A binder for this site on a Maf-like protein had to satisfy two kinds of chemistry at once: methionines and other greasy side chains that favor burial, and neighboring charged groups that are costly to strip of water without a partner.

The target sequence: MSFQIILGSASMARRKILAEMGYEFTILTADIDEKSIRMDKPEELVMVLAEAKADAIISRLQSTSQPDEDAHATLLITADTVVVYEGIIREKPSSKEEAWNFIKGYSGGQAAVIGSVFVTNLKTGKRKGGCCRAEVYFHVIPEEIIDSLIEEGITLDVAGGLMLEHPLISPFVEAVVGTTDTVMGLPKEFTEKLIHEALQLP

The starting nanobody: QVQLQESGGGLVQAGGSLRLSCAASAATFRLYDMGWYRQAPGKERAAAAAAGFGGWTWAADSVKGRFTISRDNAKNTVYLQMNSLKPEDTAVYYCAAGYDASDRPNYWGQGTQVTVSS

In silico complex, binder last:
């Protein structure tokens, strides 16, 4: 490749997806106060957060590295993902009871996943981005299964308590409208388009 | 609540090998994505290798072919086999665990020092 990629995410799912697309990359993240950034519209929230991550990572690079004198472009990819249920953004559950109620809501119903991706060309400063939506439909989930999930505690670490690949939940996924890579946090086709656009800008 | 404890660091000559271990609390280990990060002197912490709960692995270009991550779910342990070590691999190595689309791990270990002499 004639360019380098920095993935601005520690997410294993995003690493897997980007590798499946055939890219080599390094990982660099930076802290932002995600909870201090609040927007009513999910699409706006994920876009602001992904750009905030990009800005923080660029600031980190400027403070800790020598200028890149290579002729190659370096692309920074940042992303953010939220779960939306009945129009309400669902963040990590705050309690076992809230997690149980989130998952009960999905039973026999649906949740949406809205995710943003931005690609910043670090050589030119150009940034391209946008967001994608997927919907996950569920069979009825037996309350015994929900109880077992909550007892594990891992749902408290996950936005909306939504764990599509969890062995206890995956049998109850009825359908995904959109793509599973969007659900997992990095829309493949959209990201490919953004990479192409970032390389063609002046 | 995941507790992570690294071990296996130390001093080694260039070209040598080390195997790092990270023991995790038993309750949910197999459901987390596990990773190794390292922080070299004067540098920021960077991802080195990762192992997903579904068996997929990843390694940074700087260590690909030399470092191998593996996990043993029965022992709640993740390993980093580090071969052909170079002085630039000198760093504190941290075990990390997470699950979701979050850009950072939920849990970190205390770190273990690896020093590679020339």

Every structure and effect here was computed, with predictions rather than assays deciding each outcome. Residues are numbered sequentially along each chain, not by an antibody scheme. Each round mutated the best nanobody so far, the incumbent, and was compared with it.

The first round put arginine in place of Leu31, which lay against the target's Ile154 and His166, and phenylalanine in place of Tyr99, which met its Val158 and Met163. Predicted affinity fell, and no reliable pose emerged. A charge may have suited this greasy patch poorly, but the two effects could not be separated.

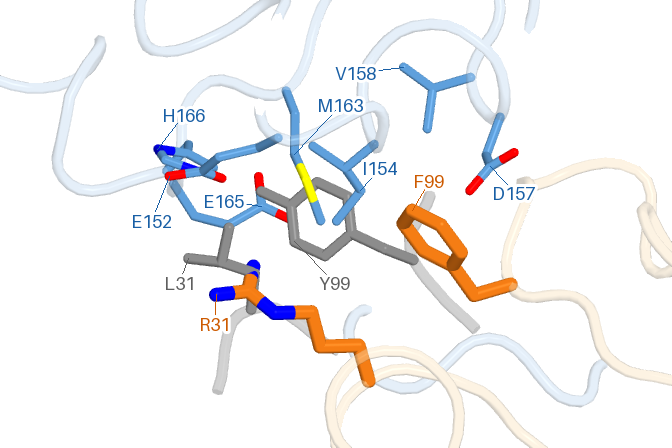
Arg31 and Phe99 near the target's Ile154, Val158, Met163 and His166, with old side chains gray, new ones orange and target residues blue. Throughout, dashed lines are the polar contacts of just the one model drawn; a bond that most other predictions lack is treated as absent in the text.

Next came tryptophan in place of Tyr107, a CDR3 residue that touched and hydrogen-bonded to the target's Asp157. The variant ranked worse and could not be placed with confidence. Tryptophan's larger ring probably could not reproduce tyrosine's bond to the carboxylate.

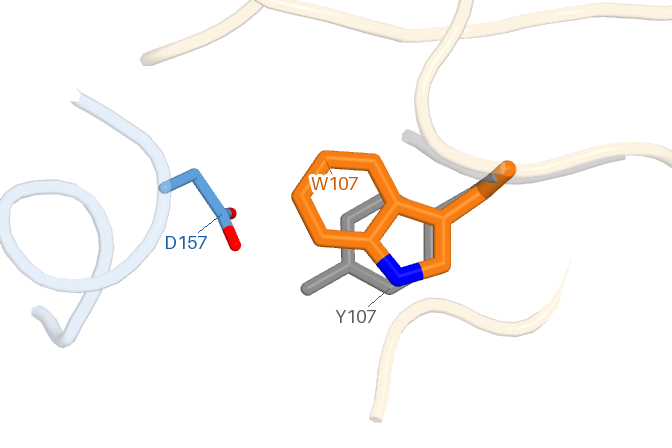
Trp107, overlaid on the earlier pose, beside the target's Asp157.

Round three combined leucine in place of Met34, which grazed the target's Met12, with glutamate in place of Asp103. That aspartate formed salt bridges with the target's Arg14 and Lys53 and hydrogen bonds with Ser9 and the Ala10 backbone. The calculation disfavored the pair and left the pose uncertain. Glutamate's extra carbon may have misaligned this network, though Leu34 could also have contributed.

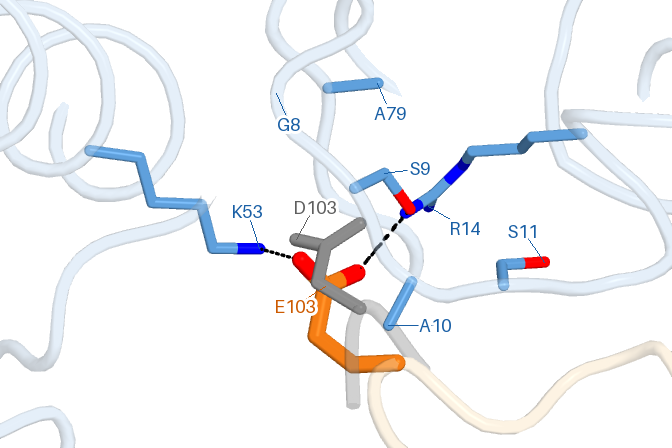
Glu103 among the target's Ser9, Ala10, Arg14 and Lys53.

Phenylalanine in place of Ala50 enlarged a CDR2 residue resting on the target's Met12. Predicted affinity was lower, with no dependable pose. There was probably too little room for a ring.

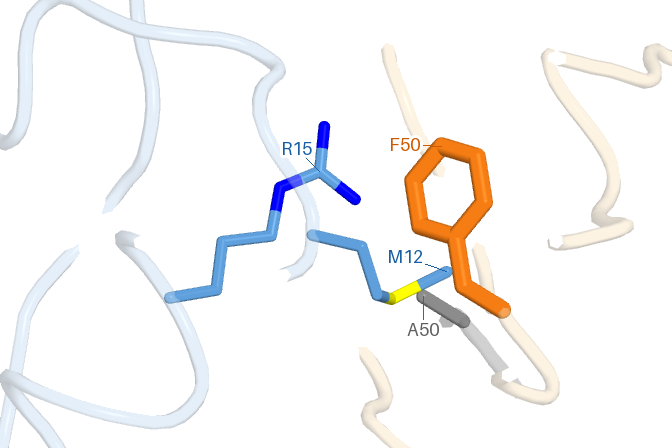
Phe50 beside the target's Met12 and Arg15.

Phenylalanine in place of Tyr99, over the target's Val158 and Met163, returned alongside serine in place of Ala101, which had a backbone hydrogen bond to the target's Arg14. Together they were expected to hurt. No trustworthy pose was available to explain why, and the starting design remained the incumbent.

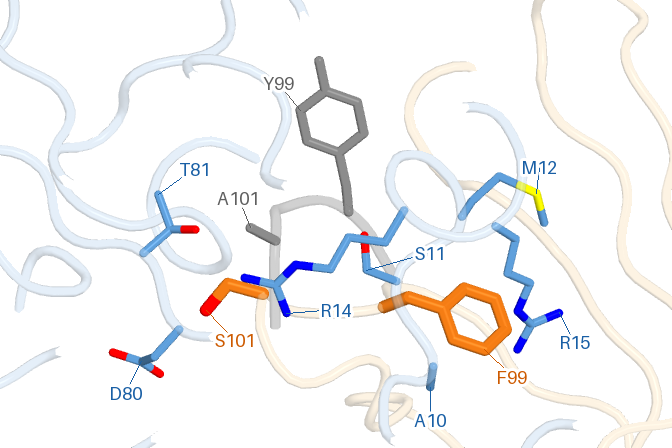
The Phe99 and Ser101 variant, overlaid on the earlier pose, near the target's Ser11, Met12 and Arg14.

Round six introduced tyrosine in place of Asp100, which leaned on the target's Val158. Predicted affinity rose, making this the incumbent. Tyr100 packed against the target's Met12, Ala13 and Met184, while its backbone hydrogen-bonded to Ser11, Met12 and Ala13. The nanobody's Ala101 lost its bond to Arg14. The ring probably suited these nonpolar neighbors better than a carboxylate, and the loop's new seating apparently outweighed the lost bond.

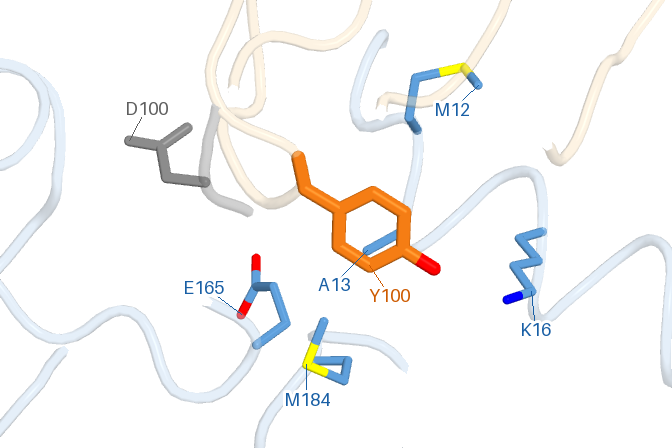
Tyr100 near the target's Met12, Ala13 and Met184, with the old binder overlaid on the new pose.

Aspartate in place of Trp56 was then paired with histidine in place of Asn106. The tryptophan covered the target's Met12, Arg15, Lys16 and Ala19, and the asparagine touched its Asp157. This design ranked far worse and had no convincing pose. Losing the broad indole surface was a plausible cause, although histidine's share was unknown.

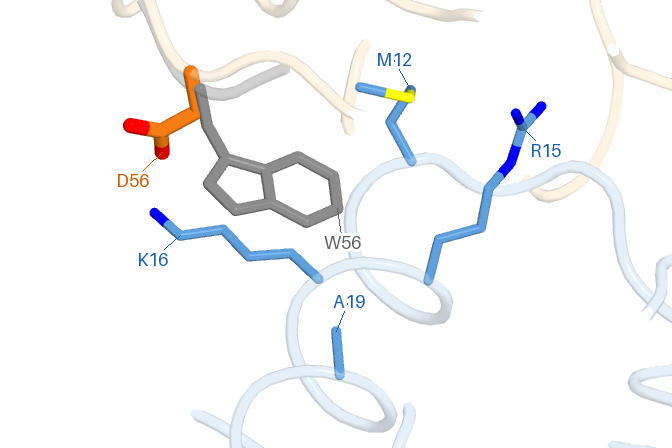
Asp56, overlaid on the earlier pose, facing the target's Met12, Arg15, Lys16 and Ala19.

Tryptophan in place of Asp103 altered the residue that bridged the target's Arg14 and Lys53 and bonded to Ser9. Predicted affinity fell sharply, and the pose became unreliable. A bulky neutral ring could form neither salt bridge. Taken with the glutamate variant, this suggested that both charge and short reach mattered.

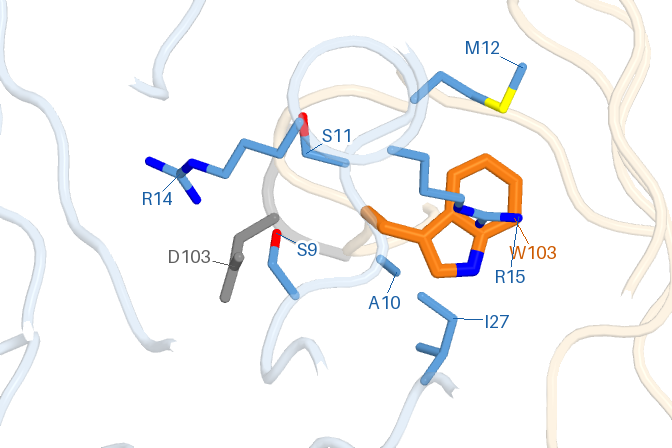
Trp103, overlaid on the earlier pose, near the target's Ser9, Ala10 and Arg14.

Round nine placed threonine in place of Ala101, which by then only brushed the target's Ser11, Ala13 and Met184. The calculation strongly favored it, and it became the incumbent. Thr101 rested firmly against Met184. Its branched side chain may have filled a gap and steadied CDR3, though one added contact hardly explained so large a gain.

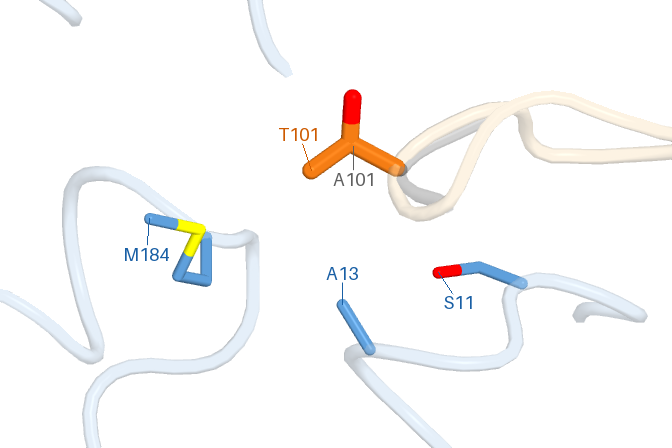
Thr101 beside the target's Ser11, Ala13 and Met184.

Leucine in place of Arg104 changed a residue that formed a salt bridge with the target's Asp31. Predicted affinity was essentially unchanged, and the incumbent stayed. Leu104 met the target's Thr29, and the nanobody's Ala47 gained contact with the target's Ile27. The new packing may have offset the bridge, or the bridge may have been worth little.

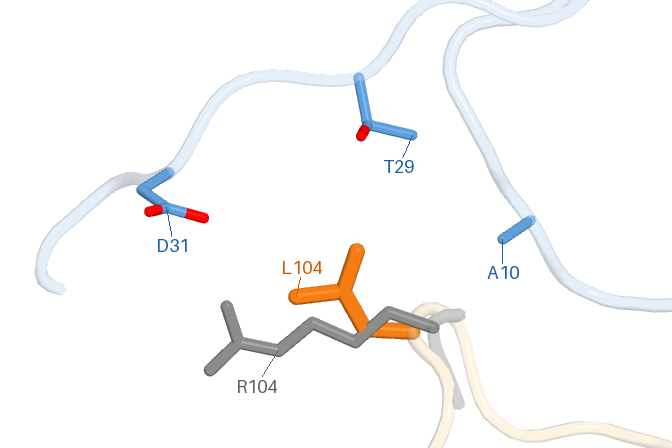
Leu104 near the target's Ala10, Thr29 and Asp31.

The next round joined glutamate in place of Trp56, on the target's helix from Met12 to Ala19, with tryptophan in place of Tyr99, on its Ile154, Val158 and Met163. The combination was expected to hurt. Trp99 kept those neighbors and added His166, but Glu56 only skimmed Met12 and Lys16. The lost helix coverage seemed the likelier cause.

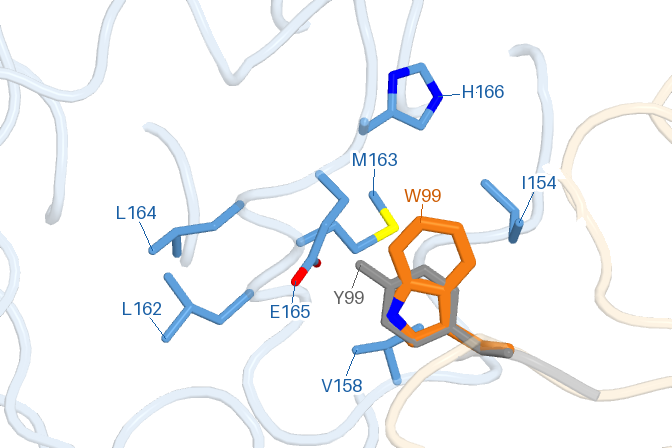
Trp99 against the target's Ile154, Val158, Met163 and His166.

Round twelve used threonine in place of Tyr99, at that same hydrophobic patch, and alanine in place of Ser102, which shared a backbone hydrogen bond with the target's Ser11. Predicted affinity was higher, and both mutations entered the incumbent. Thr99 held the target's Ile154 and Val158 and traded Met163 for Asp157, while Ala102 lightly touched Ala10 and Ser11 without the bond. Smaller side chains may have let the loop settle, but neither mutation could be credited alone.

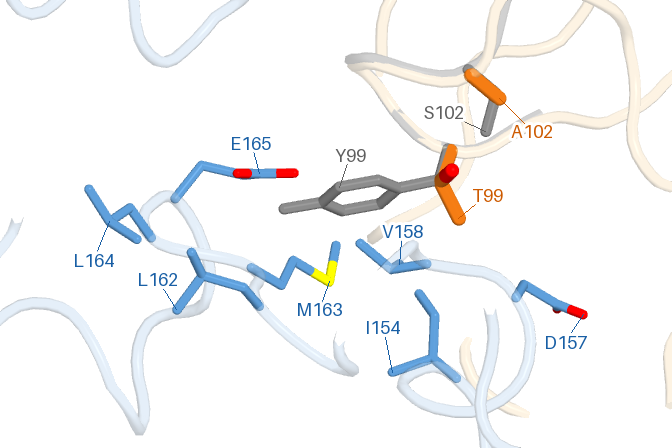
The Thr99 and Ala102 variant near the target's Ile154, Asp157, Val158 and Met163.

Aspartate in place of Tyr100 was tried with leucine in place of Tyr107. The former tyrosine contacted the target's Met12, Ala13, Glu165 and Met184, and the latter bonded to its Asp157. The design ranked worse. Asp100 retained the backbone bonds but lost the packing and brought negative charge close to Glu165, while Leu107 made no lasting contact. Either change could have been responsible, and a new contact between the nanobody's Phe53 and the target's Met163 did not compensate.

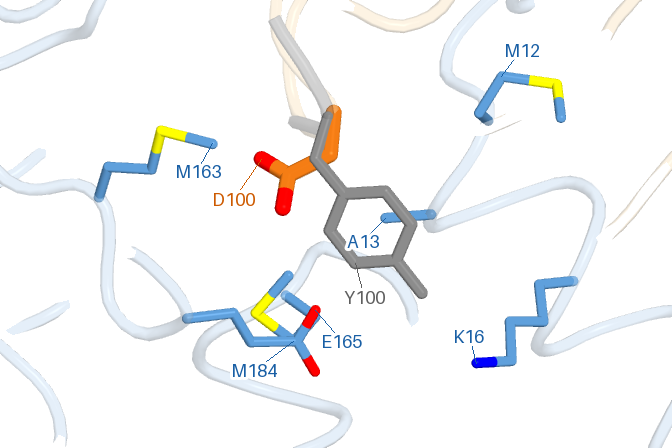
Asp100 near the target's Met12, Ala13, Glu165 and Met184.

Valine in place of Ala102 added bulk where the loop just reached the target's Ala10 and Ser11. Predicted affinity was much lower. The pose shifted, leaving Val102 grazing the target's Asp157, and the nanobody's Tyr100 lost its backbone bonds to Met12 and Ala13 and its packing on Met12. A branched side chain probably did not fit the original seat.

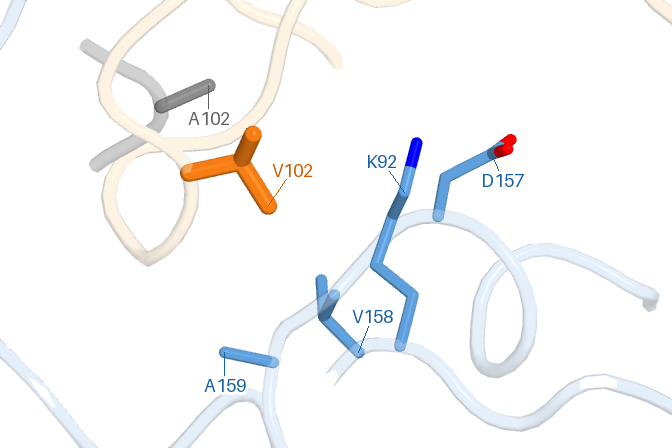
Val102 near the target's Lys92, Asp157, Val158 and Ala159.

Serine in place of Thr101 removed a methyl group from the residue lying against the target's Met184. This was disfavored by the calculation. Ser101 bonded to the backbone of the target's Ala159, and the nanobody's Tyr100 gained contacts with the target's Leu162 and Met163 but lost its grip on Met12 and Ala13. Since both alanine and serine fared worse, threonine's branched shape probably helped hold the loop in position.

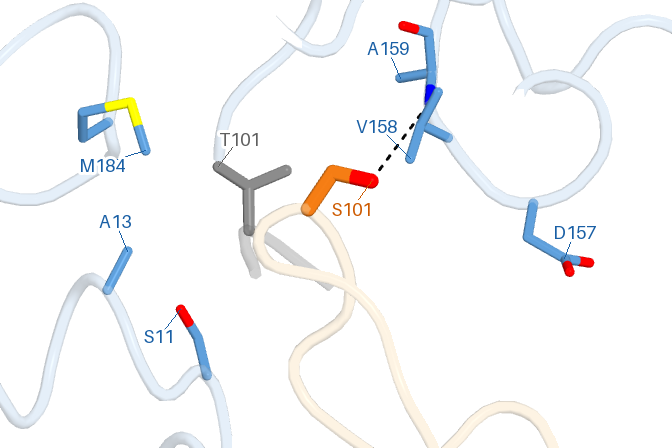
Ser101 near the target's Ala13, Ala159 and Met184.

Glutamate in place of Trp56 was then examined alone, at the site spanning the target's Met12, Arg15, Lys16 and Ala19. Predicted affinity fell. Glu56 kept only Met12, while the nanobody's Tyr37 lost its bond to Arg15 and its Trp58 lost contact with the target's Phe25. No salt bridge appeared despite the nearby positive charges. As both acidic replacements suggested, this helix seemed to prefer a broad ring across its side chains.

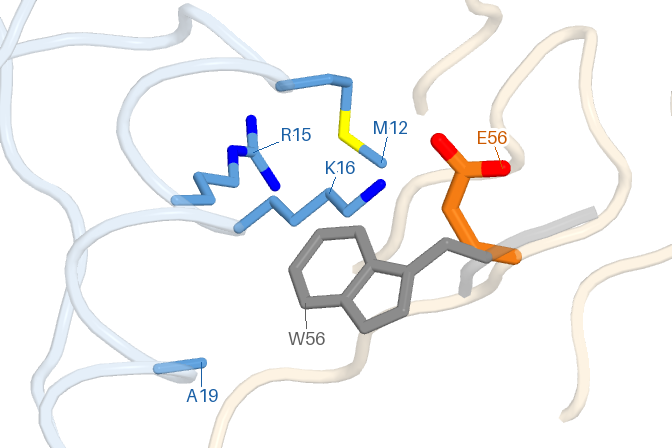
Glu56 facing the target's Met12, Arg15, Lys16 and Ala19.

Isoleucine in place of Tyr100 changed the residue lying among the target's Met12, Ala13, Glu165 and Met184. It was expected to hurt. Ile100 kept the same neighbors and backbone bonds, so the contacts did not explain the loss, though a flat ring may simply have fitted more closely.

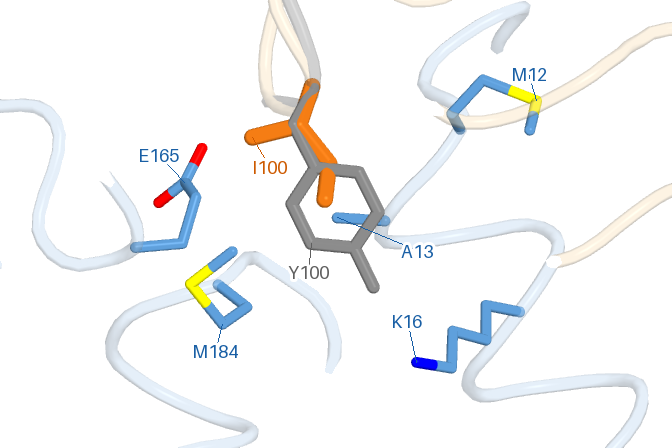
Ile100 among the target's Met12, Ala13, Glu165 and Met184.

The best design overall came from round twelve, carrying Thr99, Tyr100, Thr101 and Ala102, all in CDR3. It ranked far better than the start, with a confidently predicted interface.

Its sequence: QVQLQESGGGLVQAGGSLRLSCAASAATFRLYDMGWYRQAPGKERAAAAAAGFGGWTWAADSVKGRFTISRDNAKNTVYLQMNSLKPEDTAVYYCAAGTYTADRPNYWGQGTQVTVSS

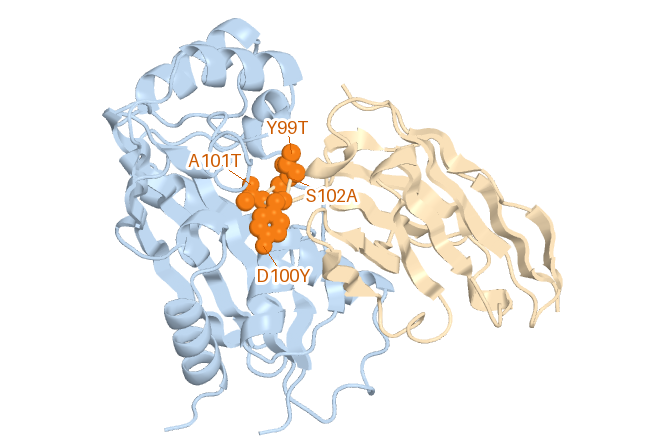
The final complex, with the target pale blue, the binder pale orange and side chains that differ from the start as orange spheres.

For this target, the predictions favored a CDR3 whose backbone bonded along the target's Ala10 to Ala13. Within that loop they favored tyrosine at 100 against Met12 and Met184, threonine at 101 on Met184, and the compact pairing of Thr99 with Ala102. They also favored keeping the nanobody's Asp103 between the target's Arg14 and Lys53, its Tyr107 bonded to Asp157, and its Trp56 across the Met12 helix, while position 104 accepted arginine or leucine. The choices to avoid, by the same calculations, were extra bulk at 50, 102 or 103, acidic side chains at 56 or 100, and serine at 101.